# Fitting a nanobody to an ABM domain-containing protein

This site on an ABM domain-containing protein from Myxococcota poses a mixed chemical problem. Its helices and strands present aromatic rings alongside glutamates and arginines, so a binder has to cover greasy surface while accommodating charges that are costly to take out of water.

Target sequence: MANMVIAVYRPREGHEARLLEVVREHVPALRRLGLATARPPVVLRAKDGSLLEIFEWVSAEAVEKAHHHPEVQKLWARFEEVCEWTPLGALEEAKVPFSHFDLVEF

Starting nanobody: QVQLQESGGGLVQAGGSLRLSCVASGRISSWNVMVWFRQAPGKERKFVAAIQRRYTRYAESVKGRFTISRDNAKNTVHLQMNSLKPEDTAVYYCHSWLPYGPDDYWGKGTQVTVSS

Structure prediction before any mutation:
């Protein structure tokens, strides 16, 4: 069963542009590997510069496979260099009733 | 499924040191984020330190005094706490989650008490 996820990436200082580049490549790469669906991701920017990536895994098993897939691990190593994965609840936007975000288009 | 167990808490004089350990049982990946939080009586849980793979992050109040480290062979995360202050008195919790995964895990906590 397909499932949606909201991933949050807090850029390391000075790596904001590199983070955008990695995020642009992320879902297309997962799709080529059969791990993400054809649904286009939605990418948002929070006030603190974090990026939110909303995308659809083909299944819960695909998430598990991704964590052990050599090509995905190479991609996620690039994420690791430029950002920190952070909980959605850590965003200030998650703590107020009606948050607005900037849309990021590629 | 992951279970987390903290140890190493206790009573220590100000200026002293303690080393906390958090042992994970079950399957845990090097991609898991391992976090220490602390909670003083009547206060909210507060971030202390985190480690993911080789990257670490610290709360400003502990930077330079506390060191988080990870032993993947033993599925263990440590928090070395030096130059302890009475303000460090709290229950310390280990927390773990995997990016893109739906689940997170908390330990039961270990008490640290720093006397003046």
């Amino acid at each position: 069963m397909a499932n949606m996820v909201i991933a949050v990436y807090r850029p390391r200082e000075g790596h904001e542009a590199r983070l955008l580049e990695v995020v642009r490549e992320h879902v297309p790469a997962l799709r080529r590997l059969g791990l993400a669906t054809a649904r286009p991701p939605v990418v948002l920017r929070a006030k603190d510069g974090s990026l939110l990536e909303i995308f659809e895994w083909v299944s819960a098993e695909a998430v598990e496979k991704a964590h052990h897939h050599p090509e995905v691990q190479k991609l996620w190593a690039r994420f690791e260099e430029v950002c920190e994965w952070t909980p959605l609840g850590a965003l200030e936007e998650a703590k107020v009733p009606f948050s607005h975000f900037d849309l990021v288009e590629f | 499924q992951v279970q987390l167990q903290e140890s190493g808490g206790g009573l220590v004089q100000a200026g002293g040191s303690l080393r906390l350990s958090c042992v994970a049982s079950g399957r845990i990946s090097s991609w898991n984020v391992m976090v220490w939080f602390r909670q003083a009586p009547g206060k909210e849980r507060k971030f202390v330190a985190a480690i993911q793979r080789r990257y670490t992050r610290y709360a400003e109040s502990v930077k330079g005094r506390f060191t988080i480290s990870r032993d993947n062979a033993k599925n263990t995360v440590h928090l070395q706490m030096n130059s302890l202050k009475p303000e460090d008195t709290a229950v310390y919790y280990c927390h773990s989650w995997l990016p893109y995964g739906p689940d997170d895990y908390w330990g039961k906590g270990t008490q640290v008490t720093v006397s003046s």

All structures here, and all judgments of whether a swap helps or harms binding, are computed rather than measured. Numbering is sequential along each chain and follows no antibody scheme. Each mutant is built on and compared with the current lead, initially the starting nanobody.

## 1. Arg57Tyr and Tyr100Asp

Arg57 in CDR2 forms a salt bridge with target Glu84. Tyr100 in CDR3 sits among target Ala7, Tyr9, His26, Phe55, Trp57, His67, Trp76 and Trp85, hydrogen bonding to Tyr9 and Trp85. The mutant scores far below the start and cannot be placed reliably. Burying a carboxylate in that aromatic pocket is probably costly, though removing the salt bridge may contribute.

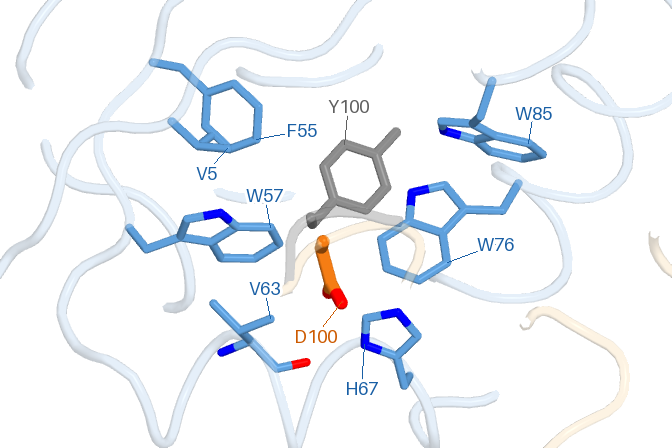
Tyr100Asp laid onto the earlier pose, with the old side chain gray, the new one orange and target residues, including Phe55, Trp57 and Trp76, blue. Each close-up shows one of several predicted models, with close polar atoms joined by dashes; the text follows the consensus of the predictions, so the two can differ.

## 2. Arg53Lys, Tyr55His and Tyr100Arg

In CDR2, Arg53 pairs with target Glu80, and Tyr55 rests against target Arg12 and Glu80. Swapping both along with the pocket tyrosine ranks far worse. The binding geometry is again uncertain; a positive charge may suit the pocket no better than a negative one.

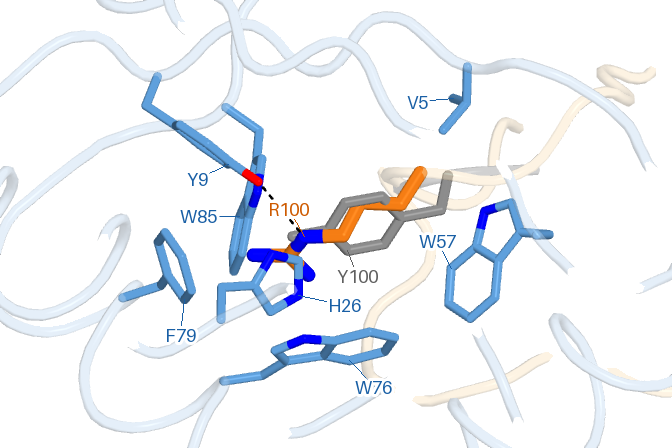
Tyr100Arg with target Tyr9, His26, Trp57, Trp76 and Trp85.

## 3. Ser29Asp and Gly101Tyr

Ser29 in CDR1 makes no lasting contact, and Gly101 in CDR3 only grazes target Val63. This mutant scores above the start and becomes the current lead. Asp29 hydrogen bonds to target His67, while Tyr101 covers target Val63, Glu64 and His67. Either addition could outweigh the losses elsewhere, which include binder Trp97's contacts with target Thr86 and Pro87.

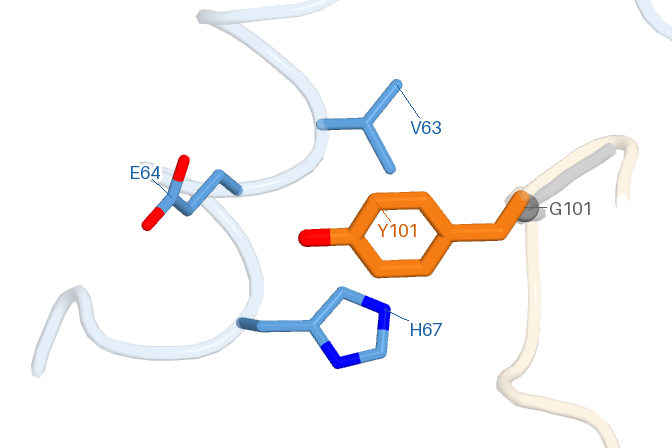
Gly101Tyr with target Val63, Glu64 and His67.

## 4. Trp31Ile and Arg54Lys

Trp31 in CDR1 lies against target Gln73, Trp76 and Trp85, and Arg54 in CDR2 forms a salt bridge with target Glu80. The pair of swaps ranks worse than the current lead. Neither new residue holds a contact, plausibly because both have less reach.

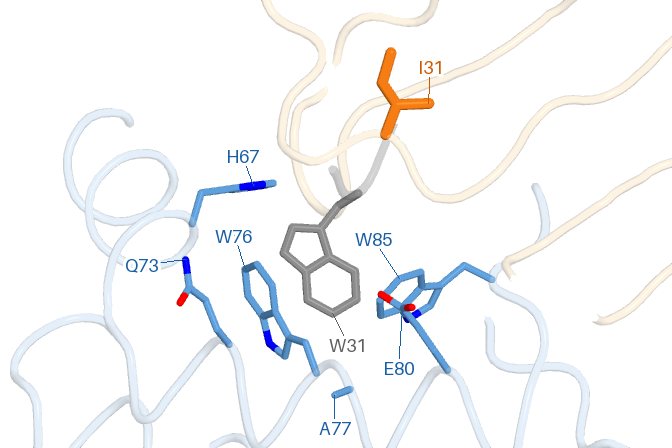
Trp31Ile with target Gln73, Trp76 and Trp85.

## 5. Tyr55Glu and Pro99Ala

Tyr55 touches target Arg12 and Glu80. Pro99 in CDR3 leans on target Trp85 and makes a backbone hydrogen bond to target His67. The result scores below the current lead. Both replacements keep those contacts, but target Trp85 loses its packing with binder Trp97 and its hydrogen bond with binder Tyr100. A looser loop could be responsible, as could an acid beside target Glu80.

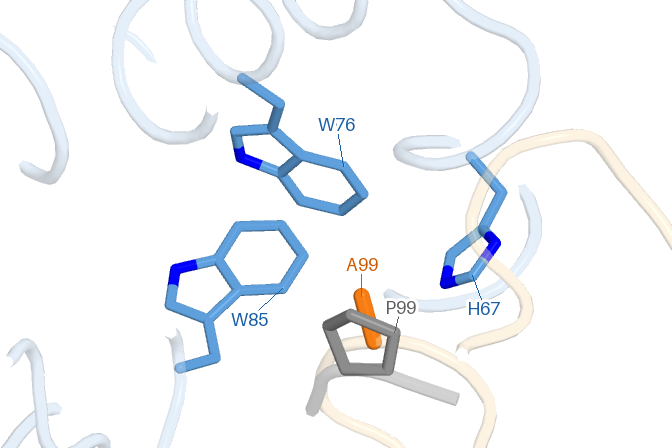
Pro99Ala with target His67, Trp76 and Trp85.

## 6. Trp97Phe

Trp97 in CDR3 contacts target Trp85. With phenylalanine here, the design ranks worse. The smaller ring still meets the same target residue, so the contacts do not explain the drop.

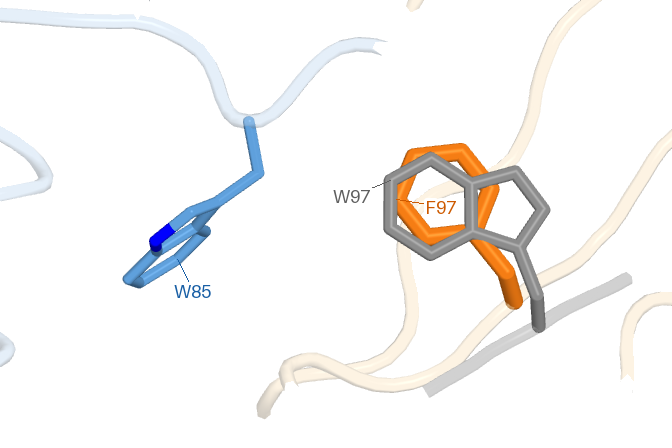
Trp97Phe with target Trp85.

## 7. Trp31Leu and Tyr100Phe

Trp31 covers target Gln73, Trp76 and Trp85, while Tyr100 hydrogen bonds to target Tyr9 and Trp85. The mutant scores below the current lead. Leu31 reaches target Trp76 and Glu80, and Phe100 fills the pocket without the hydrogen bonds. The missing hydroxyl probably matters, but its effect cannot be separated from that of the smaller residue at 31.

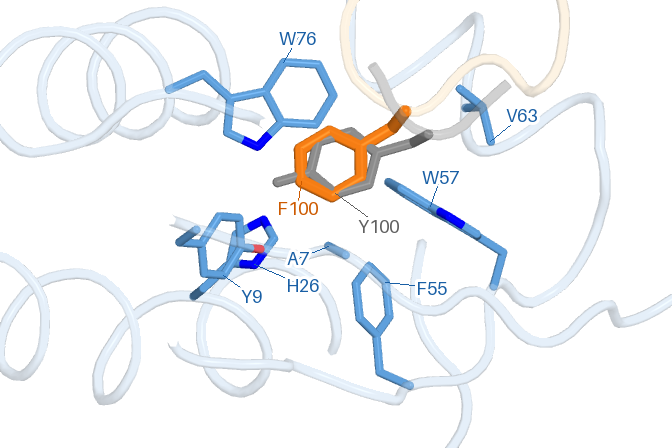
Tyr100Phe with target Ala7, Tyr9, His26, Phe55, Trp57 and Trp76.

## 8. Tyr100Val

Tyr100 extends as far as target Ala7, His26 and Phe55. Swapping it alone for valine ranks far worse. Val100 touches target Trp57, Val63, His67 and Trp76, but misses those deeper partners and makes no hydrogen bonds. Being hydrophobic appears insufficient without the length to fill the pocket.

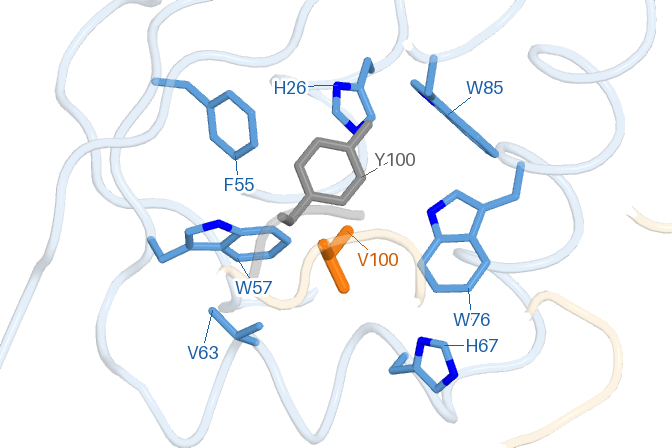
Tyr100Val with target His26, Phe55, Trp57, Val63 and Trp76.

## 9. Arg53Thr and Arg57Trp

Arg53 and Arg57 form salt bridges with target Glu80 and Glu84, respectively, although Arg57 also lies near target Arg10. Replacing both puts the score far below the current lead's. Thr53 hydrogen bonds to target Glu80, while the new tryptophan finds no steady partner. The charge pairs, taken together, seem worth more than relief from the nearby positive charge.

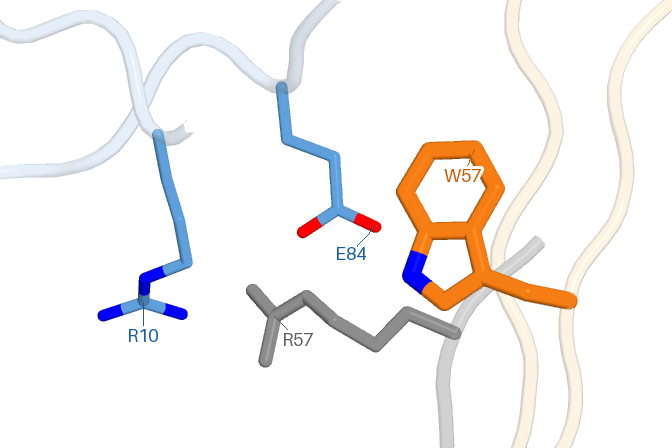
Arg57Trp with target Arg10 and Glu84.

## 10. Asp29Gln, Tyr100Val and Tyr101Arg

Asp29 bonds to target His67, Tyr100 occupies the pocket, and Tyr101 covers target Val63, Glu64 and His67. This combination ranks far worse, with no dependable model of the complex. Valine at 100 was already very damaging alone, so little can be inferred about the other swaps.

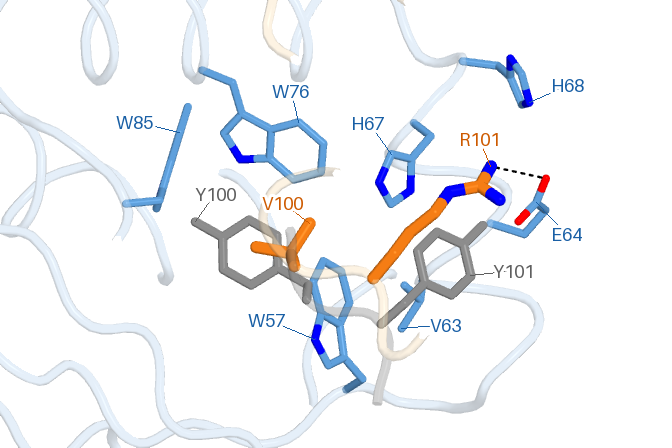
Tyr100Val and Tyr101Arg with target Trp57, Val63, Glu64, His67 and Trp76.

## 11. Tyr100Asn

Tyr100 combines ring packing with hydrogen bonds to target Tyr9 and Trp85. The asparagine mutant scores far below the current lead. Asn100 contacts only target Trp57, Val63 and Trp76. Its amide could hydrogen bond in principle, but is probably held too far from the tyrosine's partners.

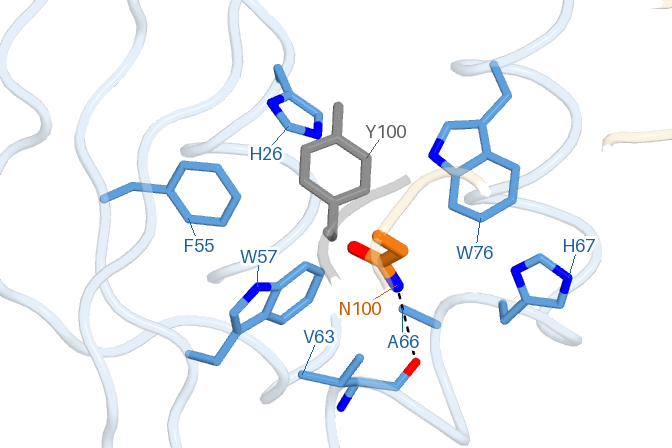
Tyr100Asn with target His26, Phe55, Trp57, Val63 and Trp76.

## 12. Tyr101Glu

Tyr101 lies across the helical target residues Val63, Glu64 and His67. Glutamate in its place ranks worse. Only the contact with target Val63 survives, suggesting that the broad ring is useful; repulsion from target Glu64 may add to the cost.

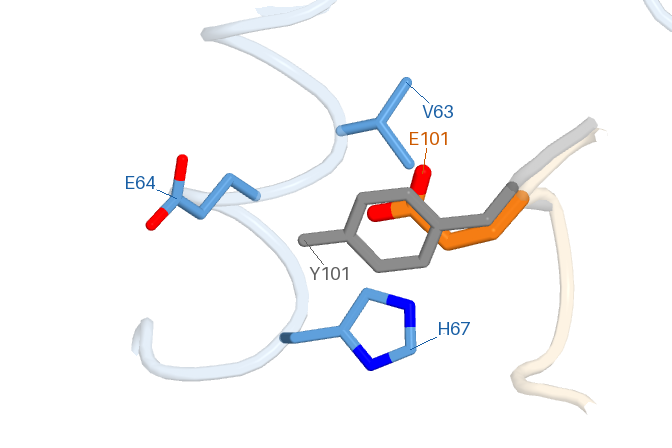
Tyr101Glu with target Val63, Glu64 and His67.

## 13. Pro99Val

Pro99 engages target His67 through a backbone hydrogen bond and touches target Trp85. Valine scores below it. Both interactions persist, but binder Trp97 and Tyr100 lose their packing against target Trp85. The alanine mutant showed a similar disturbance, so proline may hold its neighbours in position.

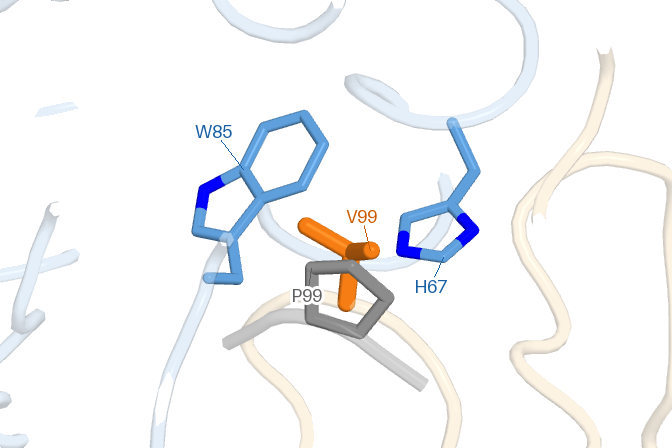
Pro99Val with target His67 and Trp85.

## 14. Val33Ile

Val33 in CDR1 has no consistent contact with the target. The isoleucine mutant ranks better and is carried forward as the current lead. Ile33 just brushes target Trp85, and binder Trp97 regains target Thr86 and Pro87. The extra carbon may act indirectly, by supporting CDR3.

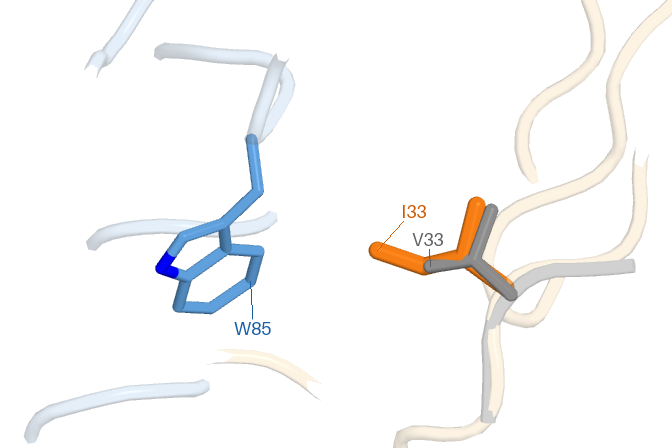
Val33Ile with target Trp85.

## 15. Tyr55Gln and Tyr101Gln

Tyr55 meets target Arg12 and Glu80, and Tyr101 spans target Val63, Glu64 and His67. With glutamine at both positions, the design scores far below the current lead. Gln55 retains its partners, but Gln101 keeps only target Val63, and binder Trp97 releases target Thr86 and Pro87. This again fits a need for a ring at 101, though position 55 may share the blame.

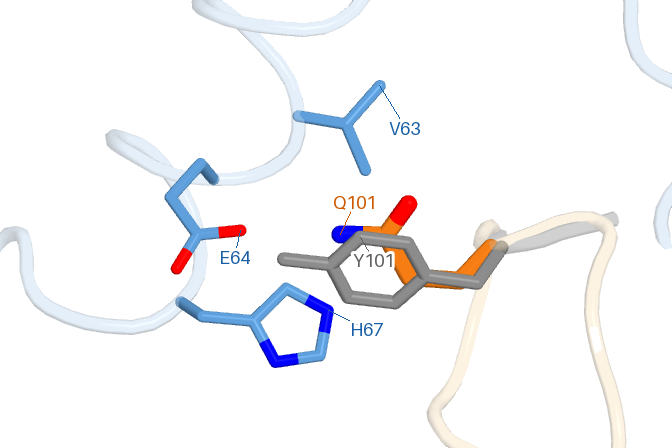
Tyr101Gln with target Val63, Glu64 and His67.

## 16. Gln52Asn, Tyr100Arg and Tyr101Trp

Gln52 in CDR2 touches target Glu84 and Trp85 and hydrogen bonds to the latter's backbone. The two tyrosines cover the pocket and the adjacent helix. The mutant ranks far worse, and its placement is unreliable. Arginine at 100 is the likeliest cause, though it is never tested alone.

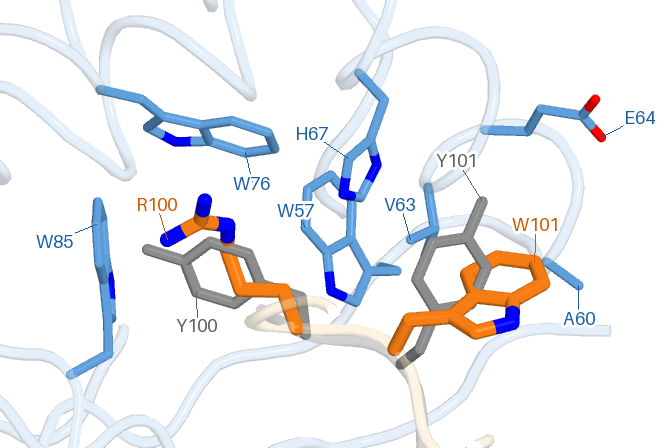
Tyr100Arg and Tyr101Trp with target Trp57, Val63, Glu64, His67 and Trp76.

## 17. Trp31Tyr, Asn32Leu and Leu98Val

Trp31 contacts target Gln73, Trp76 and Trp85, its neighbour Asn32 has no steady partner, and Leu98 in CDR3 touches target His67. The mutant scores above the current lead, and all three swaps are kept. Tyr31 retains the tryptophan's partners and adds target His67 and Glu80. Leu32 stays out of steady contact, and Val98 scarcely reaches target His67.

Around target Trp85, binder Ile33 now packs and Trp97 gains a hydrogen bond to the backbone, while Gln52 and Trp97 lose their packing there. Tyr31's wider coverage is a plausible cause of the gain, but no mutant isolates it.

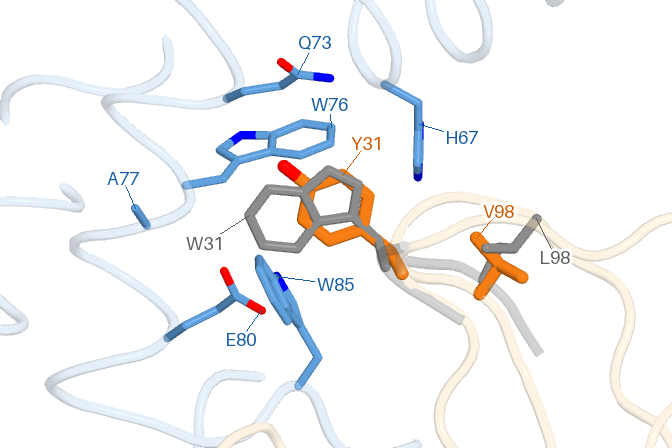
Trp31Tyr and Leu98Val with target His67, Gln73, Trp76, Glu80 and Trp85.

## The resulting design

Mutant 17 is the best overall and ranks far better than the start, with a confidently predicted interface. It carries Ser29Asp, Trp31Tyr, Asn32Leu, Val33Ile, Leu98Val and Gly101Tyr.

Final sequence: QVQLQESGGGLVQAGGSLRLSCVASGRIDSYLIMVWFRQAPGKERKFVAAIQRRYTRYAESVKGRFTISRDNAKNTVHLQMNSLKPEDTAVYYCHSWVPYYPDDYWGKGTQVTVSS

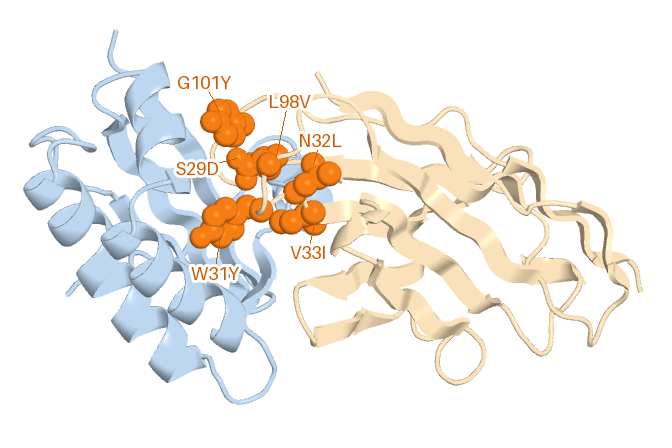
The final complex, with the target pale blue, the binder pale orange and side chains that differ from the start as orange spheres.

## What this target wants

Above all, the predictions favor tyrosine at binder position 100, filling the aromatic pocket and hydrogen bonding to target Tyr9 and Trp85. They favor flanking rings too: Tyr101 over target Val63 and His67, and an aromatic residue at 31 against target Trp76 and Trp85. Binder Pro99, Trp97 and Ile33 are the preferred residues around target Trp85, and Asp29 sits beside target His67.

Along the charged edge, the favored design keeps binder Arg53, Arg54 and Arg57 paired with target Glu80, Glu81 and Glu84, with further hydrogen bonds from binder Gln52 and Tyr55. For predicted binding, the things to avoid are short or charged residues at 100, flexible polar replacements for Tyr101, aliphatic residues at 31, loss of Pro99 or Trp97, and stripping CDR2 of its arginines. The advice on position 31, CDR2 and charge at 100 is less certain, because it rests on combined swaps.